A minibinder for the ribosomal protein bS6m

A binder that covers hydrophobic surface must also accommodate the charges and backbone groups that it cuts off from water. This site on the small ribosomal subunit protein bS6m of Hypocreomycetidae presents all three, across helices, strands and loops, to an 82-residue helical minibinder. All structures and outcomes here are computed, and none has been confirmed by experiment.

Target sequence: MLYEMIGIVRPGKIAEVKEIALAVGQIILNGGGVVRSIANWGVYDLPNPIVRHQIQHRQGHYFVMRYDASTGVHEEIRSNMRLDPRVVRTGHVKLGDGKLSSLVKYGPVYWKNGSNV

Starting binder: SKSLYDRYRKIYRREGKRLAAENYKDAQKQVEEIEKRIDKIKKSGKYDENLEDAEKELNIAKQEFDIAEIMFYIYLSSLLLQ

Folding the sequences together gives this model.
Amino acid sequence: MLYEMIGIVRPGKIAEVKEIALAVGQIILNGGGVVRSIANWGVYDLPNPIVRHQIQHRQGHYFVMRYDASTGVHEEIRSNMRLDPRVVRTGHVKLGDGKLSSLVKYGPVYWKNGSNV
Amino acid sequence: SKSLYDRYRKIYRREGKRLAAENYKDAQKQVEEIEKRIDKIKKSGKYDENLEDAEKELNIAKQEFDIAEIMFYIYLSSLLLQ
């Protein structure tokens, strides 16, 4: 199944974004999946401040991953993101209807920032 | 359809490492080229719009390098687990 995760990481250390993206990518590939793309959107104001682990966040570092994985791998990723204190918030979307024809319309694997046409 | 999906995954996992390595190498070269250009501009003493544009370009190239690095290490680790 094709999924998209938008991750919002506490700002200030790009290394934390890299570590989180690497950990998620390893879960995906270890589960027999594929990482299609990673996008780095950068630091933005949150629509509303978010309190996470007793720290108020007004900004977050946004990154996006598109990947193919089983439902079980997807749930493992969601679980890990909920437990990571560096993660302010995540959003998760299942793309397409799970058939190969719908998966092709979201394009091939891209290794450049944010490009998917 | 599961058989086609498995073939898709195997191809992209195999090609993914090679493409990620190429992109990582290209992204590194891009950063180095821009850094050299900025160094030349600074040594010339011409702190103008060209320097500002080059520094914006460097920031973009460093973001692309960060992504390329992550993608490369993701796919490198998967080959060690086969």

Each round makes substitutions in the parent sequence, the best binder so far.

Round 1. Tyr8Val replaces a first-helix ring that has no lasting target contact. The thing to know about this substitution is that it leaves the predicted interaction much as it was. Valine rests against target Leu103, apparently too small a gain to matter, and is not retained.

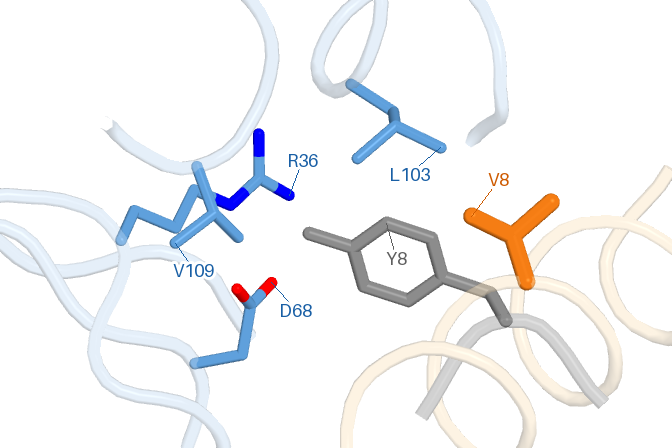
Tyr8Val, with the old side chain gray, the new one orange, and target Arg36, Asp68, Leu103 and Val109 blue. In every panel, a dashed line is a polar contact in that particular model; some don't hold up in repeat predictions, and the text doesn't count them.

Round 2. Leu19Ala trims a first-helix side chain lying against target Trp111. The variant is expected to bind on par with the parent sequence, which stands. Alanine loses the tryptophan while small contacts form elsewhere, so this piece of packing seems dispensable.

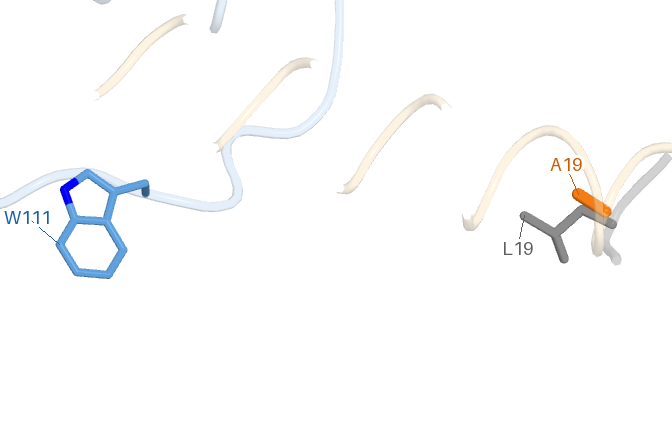
Leu19Ala beside target Trp111.

Round 3. Tyr12Glu puts an acid in the first helix, where a ring meets target Val34, Pro108 and Val109. Introduced into this binder, it is a predicted improvement and joins the parent sequence. Glutamate keeps both valine contacts and forms a salt bridge with target Arg36. That pairing probably outweighs the hydrogen bonds that binder Arg9 and Arg13 cease to make with the target backbone.

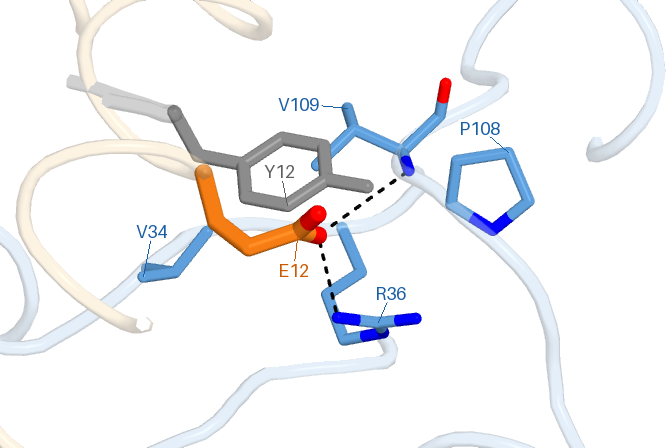
Tyr12Glu with target Val34, Arg36, Pro108 and Val109.

Round 4. Glu12Tyr + Leu19Met + Tyr73Asn + Tyr75Phe alters both helices. In the first, Glu12 pairs with target Arg36 and Leu19 meets target Val109; in the second, Tyr73 grazes target Leu22 and Tyr75 hydrogen-bonds to the backbone of target Val35. After these substitutions, the binder is predicted to bind more loosely, and they are dropped. The pose shifts, the salt bridge disappears, and phenylalanine lacks the hydroxyl for the backbone bond, which Tyr12 now makes. The individual costs cannot be separated.

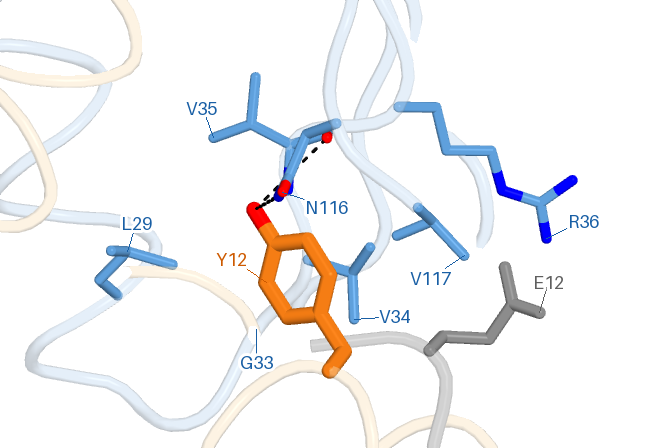
Glu12Tyr with target Leu29, Val34, Val35 and Arg36.

Round 5. Leu79Met changes a residue in the binder's tail that shares a backbone hydrogen bond with target Asn30. The point to note is that the modelled interaction is about as strong as before, so leucine stays. Methionine finds no regular partner and neighboring contacts lapse, suggesting that they contribute little here.

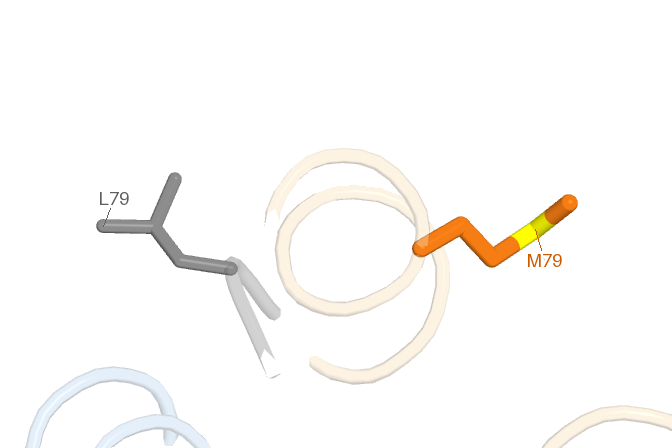
Leu79Met, with the old binder laid onto the new pose and no target residue near enough to draw.

Round 6. Asn23Ala removes a first-helix amide lying against target Trp111 and Lys112. The variant is expected to show weaker binding than the parent sequence and is set aside. Alanine reaches only the tryptophan, and probably covers too little of this edge of the site.

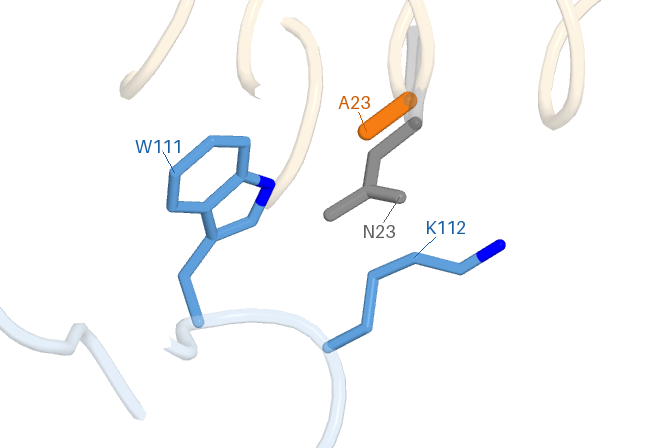
Asn23Ala with target Trp111 and Lys112.

Round 7. Met71Leu branches a second-helix side chain that lies among target Val35, Ser37, Ile38 and Trp111. In this binder it is a computed setback, and methionine stays. Leucine keeps only the last two partners, which suggests that a longer, flexible chain fits better than an equally nonpolar branched one.

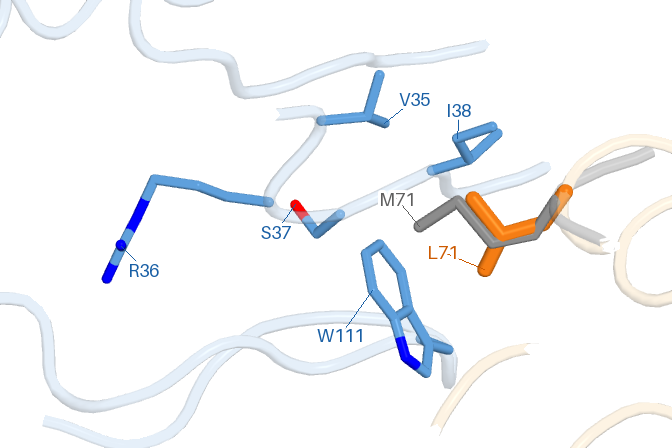
Met71Leu with target Val35, Ser37, Ile38 and Trp111.

Round 8. Tyr5His + Arg9Trp + Glu12Trp + Met71Ile changes that methionine and three first-helix residues: Tyr5 hydrogen-bonds to target Asp68, Arg9 pairs with the same acid, and Glu12 pairs with target Arg36. Afterward, the binder is predicted to bind far more loosely, and the parent sequence stands. No reliable pose emerges, so new contacts cannot be assigned. Exchanging two salt bridges for bulky rings is one plausible cause.

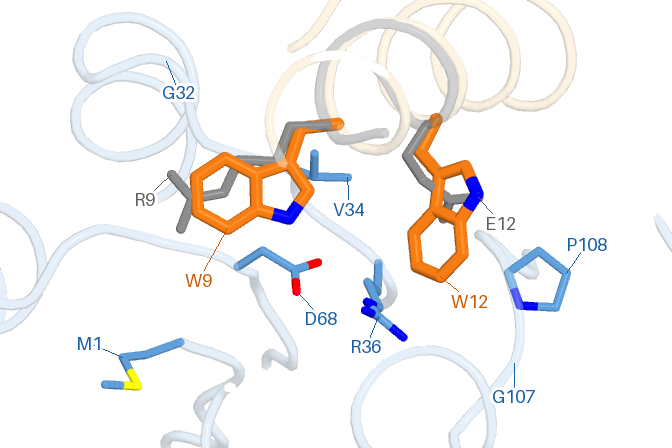
Glu12Trp and Arg9Trp with target Val34, Arg36 and Asp68.

Round 9. Ile70Val removes one carbon from a second-helix residue touching target Lys18 and Ala21. The thing to know is that it strengthens the predicted interaction, and it is carried forward. Valine keeps both partners, while binder Ala20 gains a contact with target Trp111. The local contacts do not explain the gain.

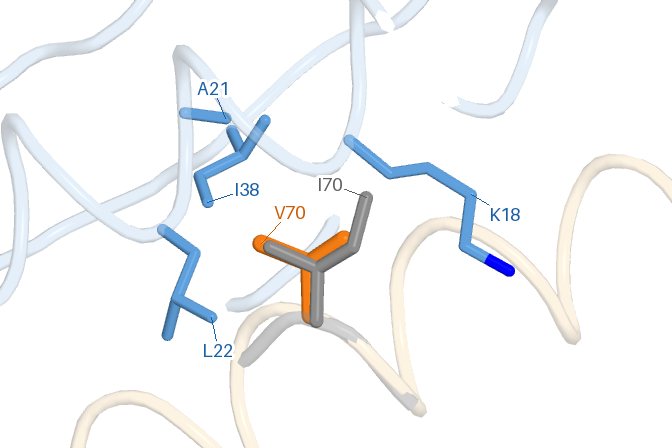
Ile70Val with target Lys18, Ala21, Leu22 and Ile38.

Round 10. Tyr5Val + Glu64Gln + Ala68Asp + Val70Ile restores isoleucine beside target Lys18, changes two second-helix residues without regular partners, and removes a ring spanning target Asp68, Gly98, Lys99, Leu100 and Leu103. The variant is expected to match the parent sequence and is not adopted. Val5 keeps only the leucines, Gln64 and Asp68 of the binder graze target Trp111 and Lys112, and Ile70 trades target Ala21 for Ile38. Losses and gains may cancel.

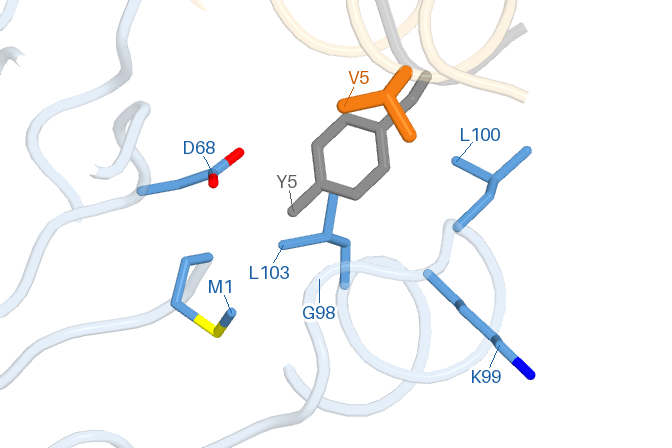
Tyr5Val with target Asp68, Lys99, Leu100 and Leu103.

Round 11. Tyr8Phe + Ile67Phe + Glu69Lys + Leu80Ala spans both helices and the tail. Tyr8 meets target Leu100 and Leu103, Ile67 target Ile38 and Asn40, and Leu80 target Asn30, while Glu69 pairs with target Lys18. Introduced together, these are a large setback for predicted binding and are discarded. In a shifted pose, Phe67 touches more of the target, but the other three disengage. Repulsion between the new lysine and target Lys18 may contribute.

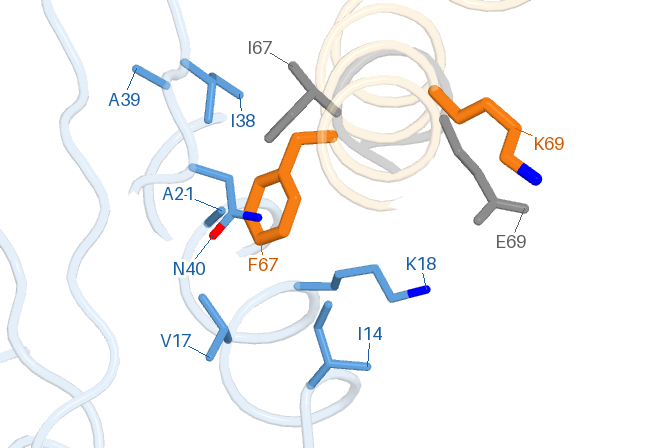
Ile67Phe and Glu69Lys with target Ile14, Val17, Lys18, Ile38 and Asn40.

Round 12. Ser78Gln lengthens a residue just past the second helix, against target Leu29. After this substitution, the binder is expected to hold more loosely, so serine stays. Glutamine keeps the leucine contact, but binder Ser77 loses its hydrogen bond to target Gln26, perhaps displaced by its larger neighbor.

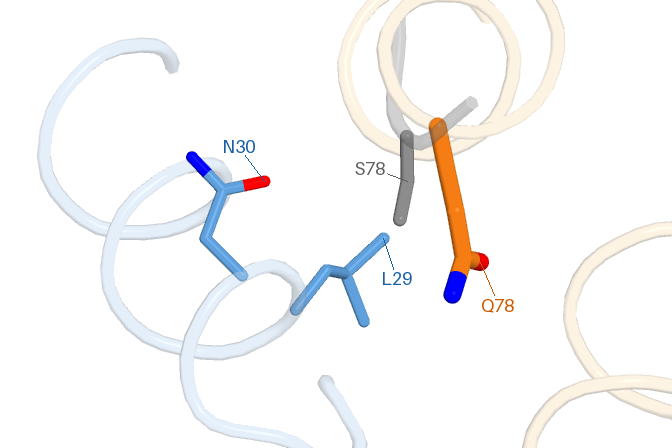
Ser78Gln with target Leu29 and Asn30.

Round 13. Tyr8Ile + Asp66Glu + Ser77Leu + Leu81Asp changes the ring on target Leu100 and Leu103, the second-helix partners of target Lys18 and Gln26, and a tail contact with target Leu29. The variant is predicted to show far weaker binding than the parent sequence, which stands. Glu66 preserves a salt bridge, but Ile8 keeps only target Leu100, Leu77 loses the hydrogen bond, and Asp81 disengages. These losses may add up.

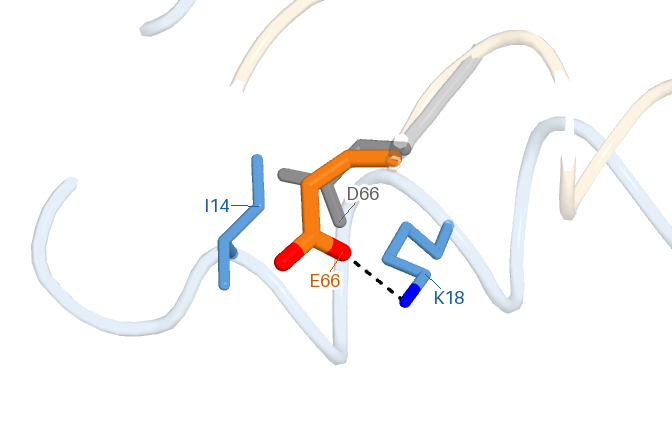
Asp66Glu with target Ile14 and Lys18.

Round 14. Asp66Asn neutralizes a second-helix acid paired with target Lys18. Introduced alone, it is a setback for modelled binding and is not kept. A hydrogen bond replaces the salt bridge. Since the two side chains are nearly the same shape, charge is probably what counts.

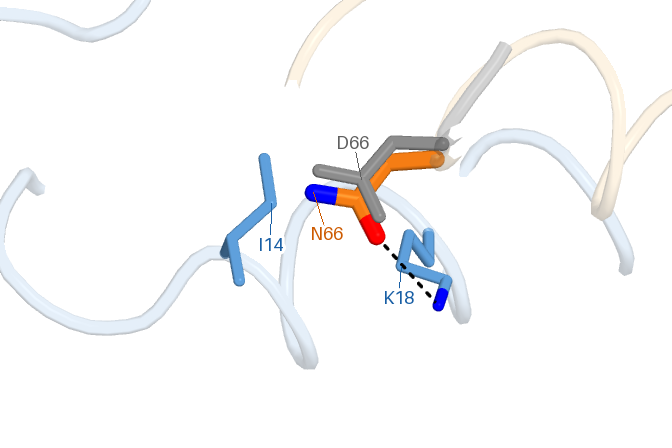
Asp66Asn with target Ile14 and Lys18.

Round 15. Ile11Ala + Gln63Asn + Leu76Lys + Leu80Asn changes three helical residues without lasting target contacts and a tail leucine on target Asn30. After these substitutions, the binder is predicted to bind tighter, and all four enter the parent sequence. Asn63, in the second helix, hydrogen-bonds to target Asn40, while the others have no regular partner. That bond is a plausible source of the gain, though it is not tested alone.

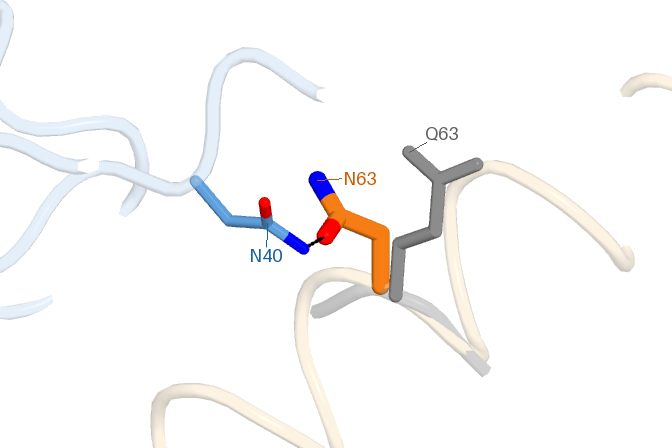
Gln63Asn beside target Asn40.

Round 16. Arg9Asn shortens a first-helix residue that lies on target Val34 and pairs with target Asp68. The point to note is that it weakens the computed interaction, so arginine stays. Asparagine keeps the valine contact and hydrogen-bonds to target Arg36 and Asp68, but these bonds apparently fall short of the ion pair.

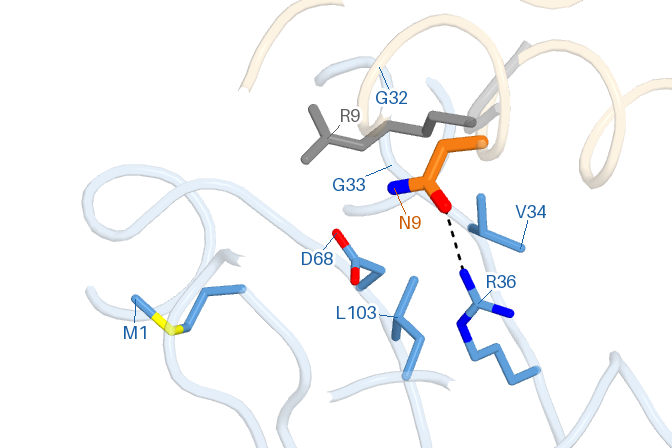
Arg9Asn with target Val34, Arg36 and Asp68.

Round 17. Tyr5Met + Glu12Tyr + Ile74Val + Tyr75Glu replaces the polar partners of target Asp68, Arg36 and the Val35 backbone, and trims Ile74, a second-helix residue on target Leu22, Gly25 and Leu29. The variant is expected to bind far more weakly than the parent sequence and is dropped. Val74 keeps its partners, but the pose shifts, the original polar bonds of the other three vanish, and Glu75 only brushes target Leu29. A charge beside this nonpolar patch may add to the cost.

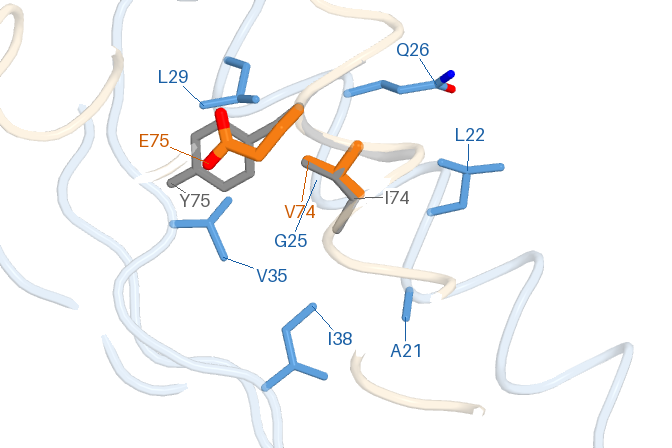
Ile74Val and Tyr75Glu with target Leu22, Gly25, Leu29 and Val35.

Round 18. Leu19Phe + Asn23Phe + Ile67Asp + Met71Tyr puts rings at three positions touching target Trp111, and an acid where Ile67 covers target Ile38, Ala39 and Asn40. Introduced into this binder, the set is a large predicted setback and is not retained. None of the rings holds the tryptophan, although Tyr71 hydrogen-bonds to the target backbone, and Asp67 keeps only target Ala39. Lost nonpolar packing is a likely cause.

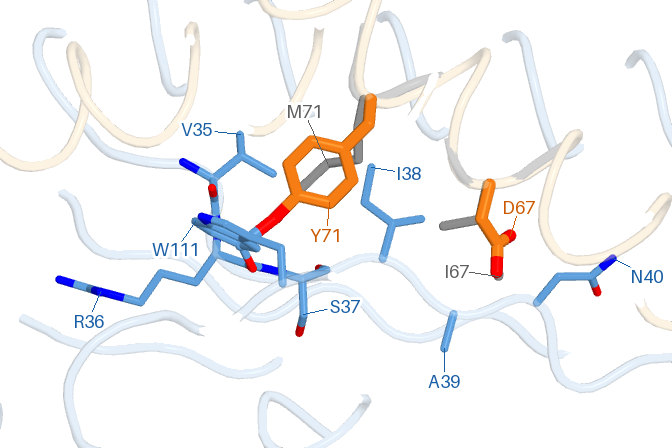
Met71Tyr and Ile67Asp with target Val35, Arg36, Ile38, Ala39 and Trp111.

The best design carries Ile11Ala + Tyr12Glu + Gln63Asn + Ile70Val + Leu76Lys + Leu80Asn. It is predicted to bind far better than the starting binder, through an interface modelled with confidence.

Final binder: SKSLYDRYRKAERREGKRLAAENYKDAQKQVEEIEKRIDKIKKSGKYDENLEDAEKELNIAKNEFDIAEVMFYIYKSSLNLQ

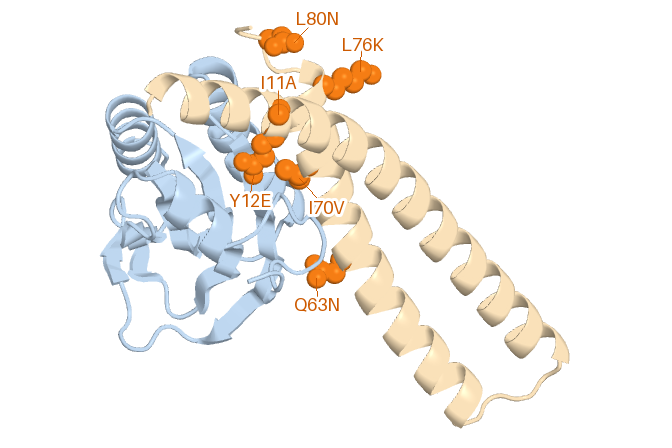
The whole final complex, with the target pale blue, the binder pale orange, and side chains that differ from the start as orange spheres.

The predictions favor a nonpolar center bordered by complementary charges. At the center, binder Ile67, Val70, Met71 and Ile74 cover a target helix and strand, with single substitutions favoring valine over isoleucine at 70 and methionine over leucine at 71. Binder Tyr75 adds a hydrogen bond to the backbone of target Val35. Around them, the models prefer arginine at 9 for target Asp68, glutamate at 12 for target Arg36, and an acid at 66, and perhaps 69, for target Lys18. At the edges they favor asparagine at 23, a small serine at 78, and possibly asparagine at 63 for target Asn40. They disfavor neutralizing the salt bridges and, on the less certain evidence of combined substitutions, placing acids or extra bulky rings in the center.